# A minibinder on the helical surface of cytochrome c

The starting design is a 94-residue minibinder that lays its second and fourth helices against cytochrome c from Lacihabitans soyangensis, with some support from its third.

Target sequence: MDEINNPSLNEINNPSLIKNVFGETLFKNNCAQCHNANASMLVGPGLAGIKERRDEEWLIKWIQNPQKVIQSGDKYAIKLFEKFNKTEMTAFTNFKEEEILAILEYIDEYNQSQKAIP

Starting binder sequence: MDFFEEFIKKFKENSKEEKKRKKRFEKLLDKKAKKEGATNPFALLYVILLVIVQSGKSREEKKYFLKLAIKYAEKKGNDLVKEVLKRLIKKFFN

In silico complex, binder last:
């Protein structure tokens, strides 16, 4: 008789799970129409490994206001802008840093789970 | 008393009890969120889940309170917490 724990539901308030579900929700509602979480291109580049390509501080500024980063003369942002036919990514000016970090963590965890074979 | 009249009376009493449970739960959430300084969606969701997990209720009762929490988040205008709660219910009960 297992009356000590209800382990599946005891995990519902796990901070890592909560952050992942927030990130998933934000990604699917705001990013997935243009980006795959994996490496494949959709409208824009696939996002697998994005934190290896740019650090979190750059990504936060980029996601909040891509045009401002381009106008600052950032060479990576300018090359990205030109590579995609000068198509601007939507600015998410109201996204807080913790929301952006949750999205980025979701992308990483998604790609880690895809390396595991079913 | 007529059986039908007793049925209607019990139904109205159950609805009144349901409203009381909802109000008590919402008041508990408001109090806990204020105590913890839950000013962002992450903190609010954490408080909601903590209250439900620590309730000592059965799995089905916790599912009921998670659904009430969705309505609470909607009432607060917090669509992100509402959507996250929906995903959590799906992950744990489907």

The binder covers a hydrophobic strip formed by the target's Leu9, Ile12, Leu17, Ile18, Val21 and Phe22. Binder Pro41, Phe42, Leu45, Leu80 and Val84 gather around target Phe22, while binder Leu49, Leu66, Leu88 and Phe92 meet target Ile12. Along one edge, binder Arg87 and Lys91 form salt bridges with target Glu24.

All structures and binding outcomes here are computed, and none has been checked by experiment. Each mutant is made from the current lead, initially the starting design, and compared with it.

## The polar edge and the two ends of the strip

Seemingly, the E83N/R87M mutant has a lower predicted affinity than the current lead. Methionine keeps Arg87's contact with target Val21 but cannot reproduce its salt bridge to Glu24, and the hydrogen bond to Thr25 also goes. Binder Asn83 only grazes target Thr25 and Asn29. The lost polar bonds are a plausible cause, though the two changes are not separated.

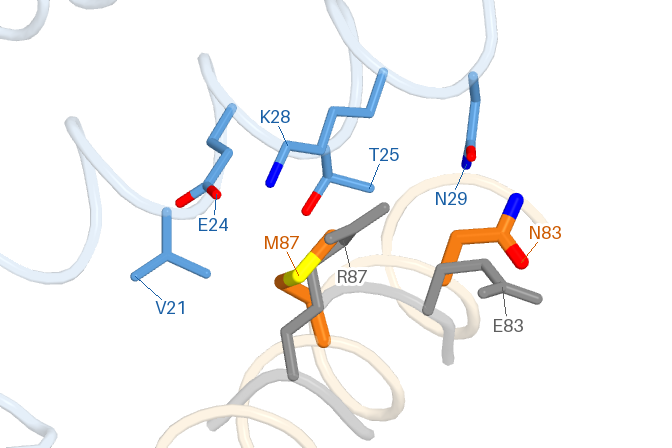
E83N/R87M near target Val21, Glu24, Thr25, Lys28 and Asn29, with old side chains gray, new ones orange and target residues blue. Only one of the repeated predictions is pictured each time, with dashes for its possible hydrogen bonds; only those that persist from model to model count as bonds in the text.

The L45I mutant is predicted to bind more avidly than the current lead. Leucine in this helix 2 position touches target Phe22, whereas isoleucine reaches both Phe22 and Ile18. Branching closer to the backbone appears to suit the space between them. L45I is carried forward.

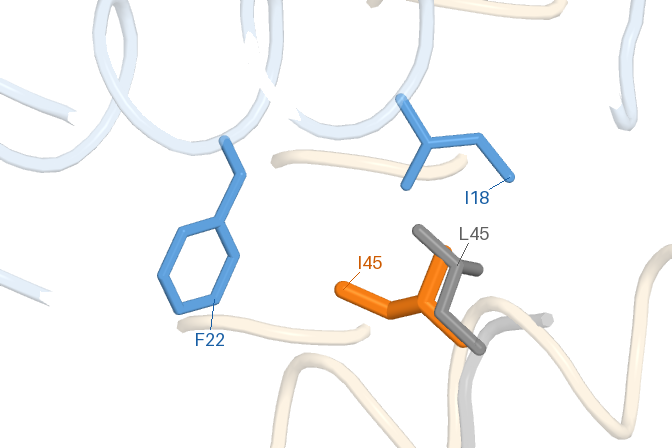
L45I beside target Ile18 and Phe22.

As for F42D/F92H, the binder ends up binding far worse in the model, with no reliable placement on the target. Binder Phe42 had covered target Ile18, Lys19 and Phe22, and Phe92 had lain among Leu9, Ile12, Leu17 and their neighbors. Polar groups at both ends of the strip are probably costly to bury, but this pair cannot apportion the blame.

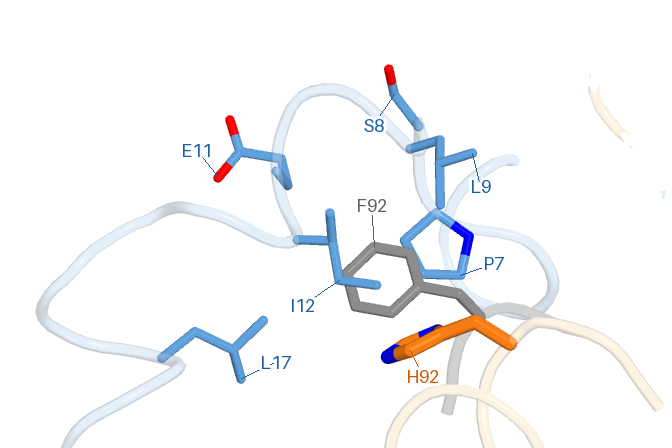
F92H, laid onto the earlier design's pose, near target Leu9, Glu11, Ile12 and Leu17.

The predicted affinity of L66Q/F93E is severely compromised. Binder Leu66 in helix 3 had touched target Ile12, and Phe93 at the end of helix 4 had touched Leu9; neither replacement holds a lasting contact. Binder Leu49 and Val53 also lose target Asn13. Polar side chains may loosen this end of the interface or the binder's own fold.

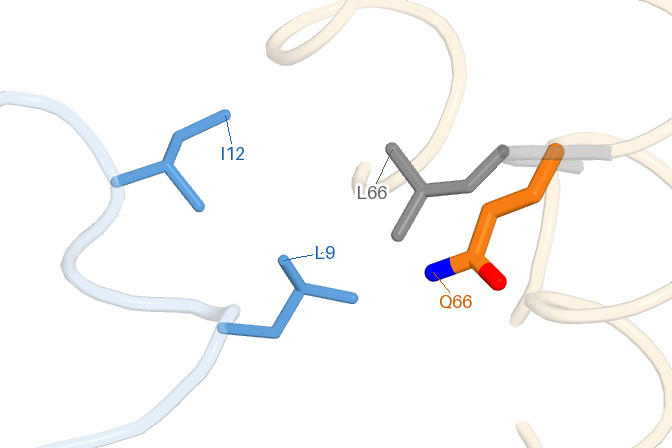
L66Q near target Leu9 and Ile12.

When F42L/E83D is introduced into the current lead, predicted binding improves. Leu42 stays on target Phe22, exchanging the ring's contacts with Ile18 and Lys19 for one with Glu98, and binder Tyr46 gains target Pro15. Asp83 hydrogen-bonds to target Asn29, as Glu83 does in the lead. The contacts do not reveal which change helps, and both are carried forward.

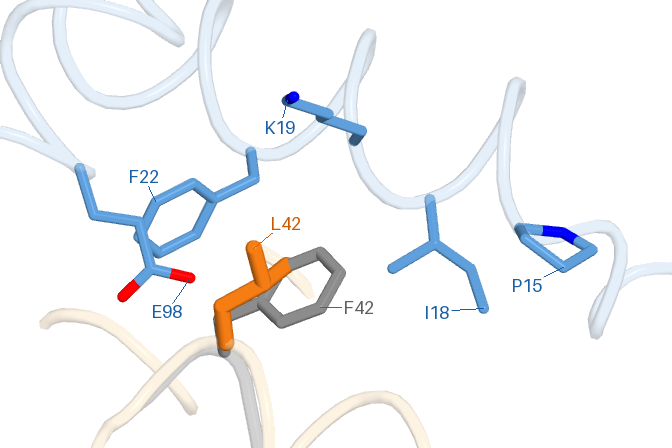
F42L among target Pro15, Ile18, Lys19, Phe22 and Glu98.

## Around target Ile12 and along helix 4

For K62P/F92L, the computed result is parity with the current lead. In helix 3, Pro62 gives up lysine's salt bridge to target Glu11 and rests against Leu9 and Ile12. Leu92 meets target Glu11, Ile12 and Leu17, just as the ring does. Nonpolar contact may offset the lost charge pair. The lead is unchanged.

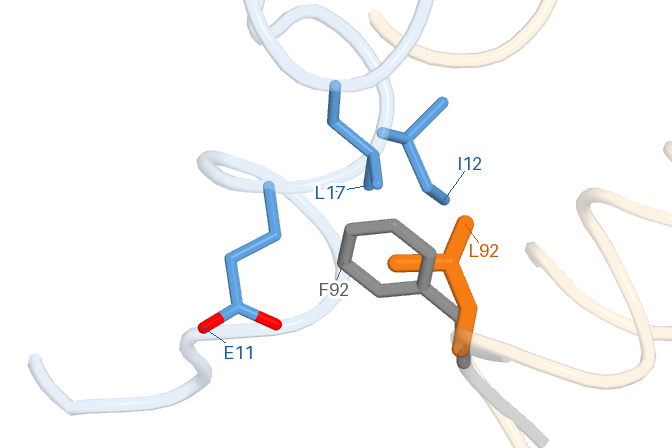
F92L near target Glu11, Ile12 and Leu17, with the old binder laid onto the new pose.

The L80A/R87N mutant's modelled affinity is far lower than the current lead's. Ala80 no longer reaches target Phe22 and Leu26. Asn87 hydrogen-bonds to target Glu24 and Thr25, but being neutral it forms no salt bridge. Lost hydrophobic cover and lost charge could both contribute.

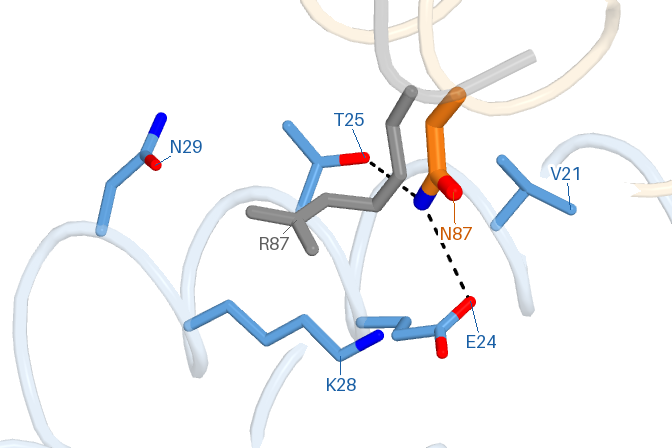
R87N facing target Val21, Glu24, Thr25, Lys28 and Asn29.

The L49M mutant is expected to bind about as well as the current lead. Methionine in this helix 2 position touches the same target residues as leucine, Ile12, Asn13 and Ile18, so the site seems to accept either nonpolar shape. The change is not adopted here.

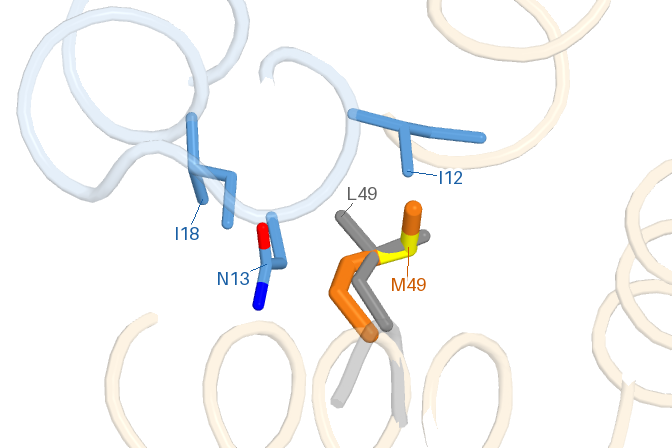
L49M against target Ile12, Asn13 and Ile18.

With K62P/V84A, the binder ends up with weaker predicted binding. Pro62 again trades the salt bridge with target Glu11 for contact with Leu9, while Ala84 keeps target Thr25 but loses Phe22. Since proline was tolerated in the earlier pairing, the smaller side chain at 84 is the likelier cause.

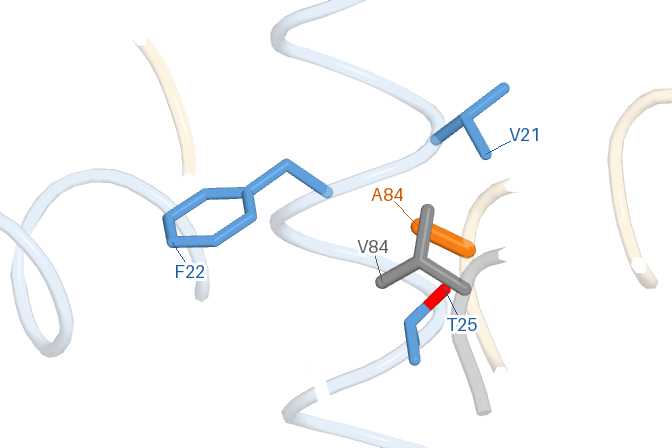
V84A near target Val21, Phe22 and Thr25.

For F92L alone, predicted affinity is essentially unaltered. Leucine lets go of target Glu11 but still covers Ile12 and Leu17, suggesting that this position has no need of an aromatic ring. The lead keeps Phe92.

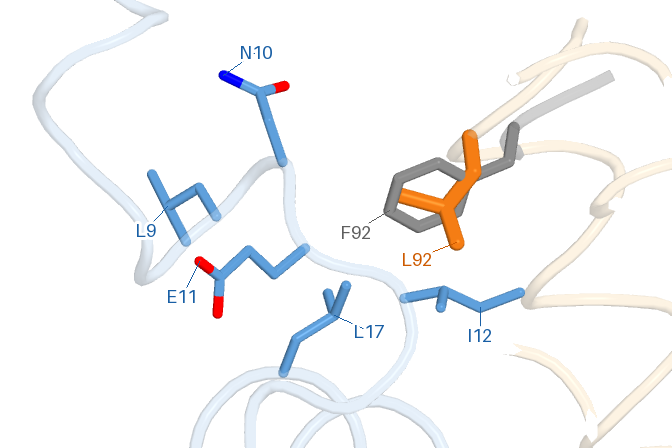
F92L near target Leu9, Glu11, Ile12 and Leu17.

When L80Q/F92G/F93Q is introduced, computed binding declines. Gln80 retains leucine's contacts with target Phe22 and Leu26, adds Thr25 and hydrogen-bonds to the Phe22 backbone. Gly92, however, abandons target Glu11, Ile12 and Leu17, and Gln93 loses phenylalanine's faint contact with Ile12. Stripping the end of helix 4 probably outweighs anything gained at 80.

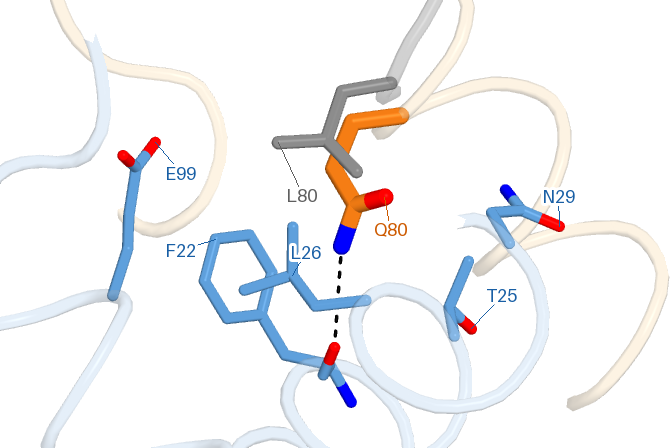
L80Q among target Phe22, Thr25, Leu26 and Asn29.

For L49M/K62P/F92L, the modelled result is a gain over the current lead. Met49 keeps target Ile12 and Ile18 but releases Asn13, Pro62 swaps the Glu11 salt bridge for Ile12, and Leu92 holds Ile12 and Leu17. Binder Val53 also gains target Leu9 and Ile12. L49M and K62P/F92L were each neutral, so the benefit may come from their joint fit around target Ile12. All three changes are carried forward.

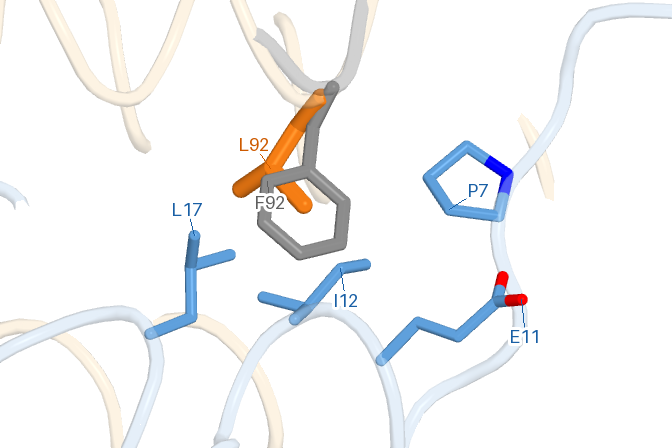
F92L near target Pro7, Glu11, Ile12 and Leu17, with the old binder laid onto the new pose.

## The rim and the center of the interface

The K91R mutant's predicted affinity appears to match the current lead's. Arginine preserves lysine's contact with target Val21 and its salt bridge to Glu24, and adds a hydrogen bond to Asn20. That bond brings no evident benefit, perhaps because water competes for it. Lys91 stays.

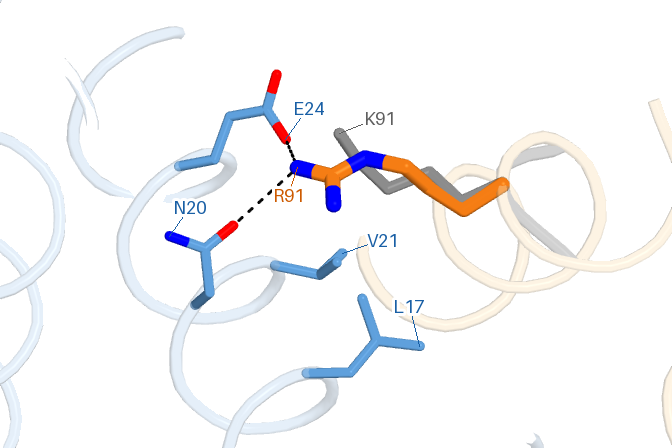
K91R near target Asn20, Val21 and Glu24.

The L42D mutant is predicted to bind far less avidly than the current lead, and the model finds no dependable binding arrangement. Binder Leu42 lies against target Lys19, Phe22 and Glu98. Aspartate would presumably bury a charge beside the ring and repel the glutamate. This single change suggests that Asp42 could by itself account for the F42D/F92H result.

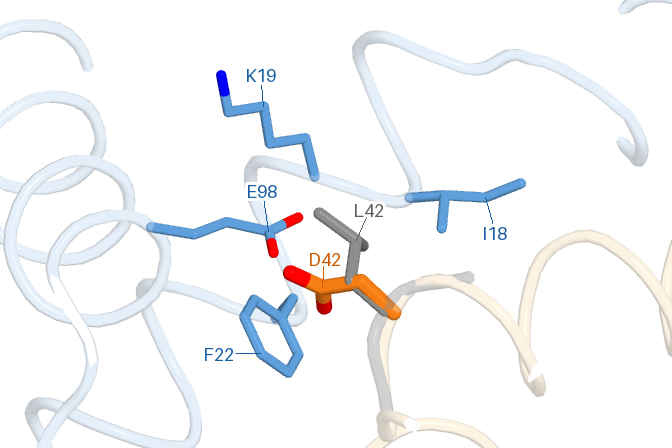
L42D, laid onto the earlier design's pose, near target Ile18, Lys19, Phe22 and Glu98.

As for Y46Q, the binder is expected to bind about as well as before. Tyrosine in this helix 2 position rests on target Pro15 and Ile18, whereas glutamine only brushes Ile18. The ring's contacts evidently add little, and the lead is unchanged.

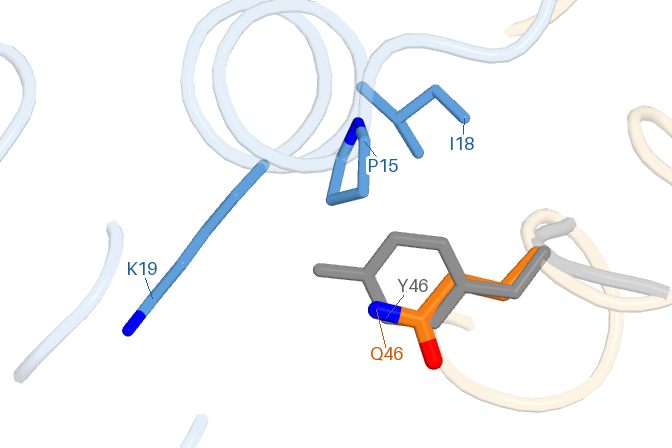
Y46Q near target Pro15, Ile18 and Lys19.

The computed affinity of I45G/L88I is sharply reduced. Gly45 scarcely meets target Ile18 and Phe22, which isoleucine had covered, and glycine can also destabilize a helix. Ile88 keeps target Val21 but loses leucine's reach to Leu17 and Ile18. Both changes thin the middle of the interface, and a new hydrogen bond from binder Asn40 to target Glu98 does not compensate.

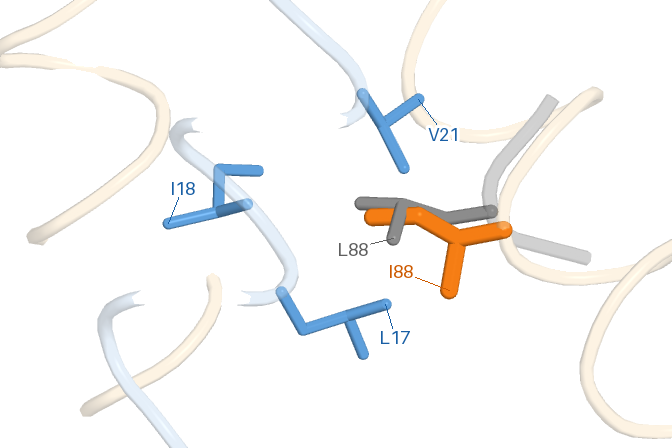
L88I beside target Leu17, Ile18 and Val21.

When Y46F/R59T is introduced, predicted binding holds steady. Phe46 keeps tyrosine's contacts with target Pro15 and Ile18, so the hydroxyl seems dispensable. In a binder loop, Thr59 loses only arginine's glancing contacts with target Met1 and Asn6. Neither change is kept.

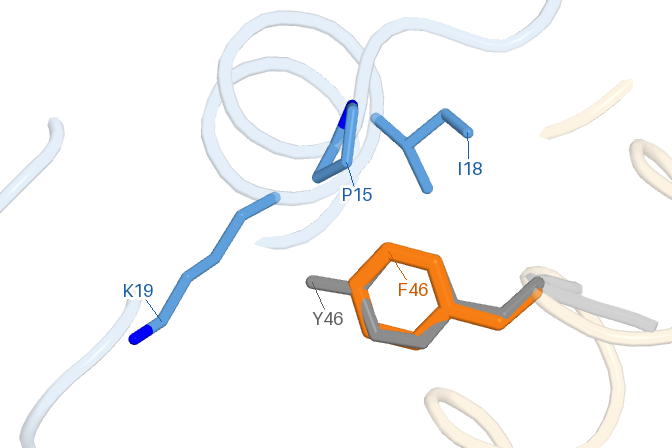
Y46F near target Pro15, Ile18 and Lys19.

For V84H, the computed result is a large loss relative to the current lead, with no trustworthy model of the complex. Binder Val84 nestles among target Val21, Phe22 and Thr25, where histidine is probably too bulky and polar. Together with the alanine mutant, this points to a closely fitted site. Val84 stays.

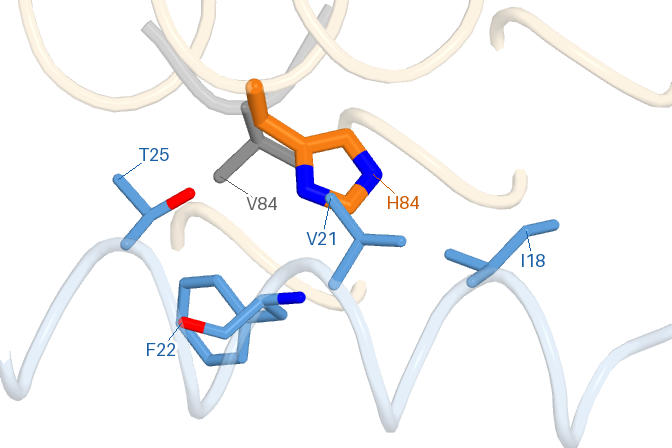
V84H among target Ile18, Val21, Phe22 and Thr25.

## What the target surface favors

The best design overall carries F42L/L45I/L49M/K62P/E83D/F92L. It is predicted to bind far better than the starting design, and its interface is modelled with confidence.

Final binder sequence: MDFFEEFIKKFKENSKEEKKRKKRFEKLLDKKAKKEGATNPLALIYVIMLVIVQSGKSREEPKYFLKLAIKYAEKKGNDLVKDVLKRLIKKLFN

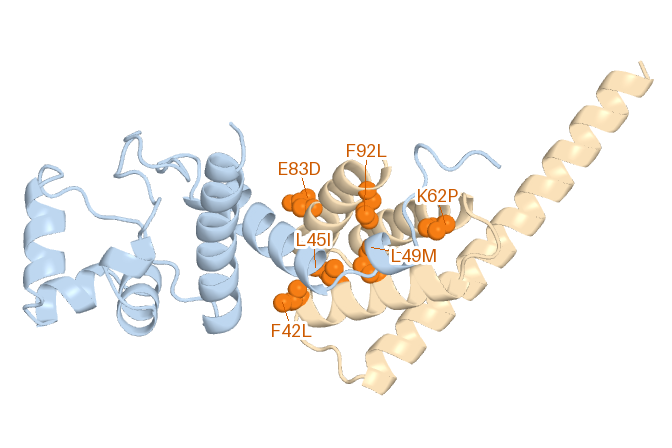
The final complex, with the target pale blue, the binder pale orange and side chains that differ from the start as orange spheres.

The predictions favor close nonpolar cover of the target strip from Ile12 to Phe22. At the Phe22 end, that means leucine at binder position 42, isoleucine at 45 and a compact valine at 84. Binder Leu80 and Leu88 appear worth keeping, although each was changed only alongside other residues. Around target Ile12, the favored arrangement is binder Met49, Pro62 and Leu92 together.

Along the polar edge, the predictions favor keeping binder Arg87, which pairs with target Glu24 and hydrogen-bonds to Thr25. Lysine and arginine serve equally at 91, and Asp83 supplies a hydrogen bond to target Asn29. Binder positions 46 and 59 tolerate the substitutions tried.

The clearest things to avoid, by these predictions, are aspartate at binder position 42 and histidine at 84. Combined changes also argue against shrinking binder residues 45, 80 or 84, putting glycine at 92, or making 66 and 93 polar together. Extra hydrogen bonds do not appear to repay the loss of hydrophobic fit.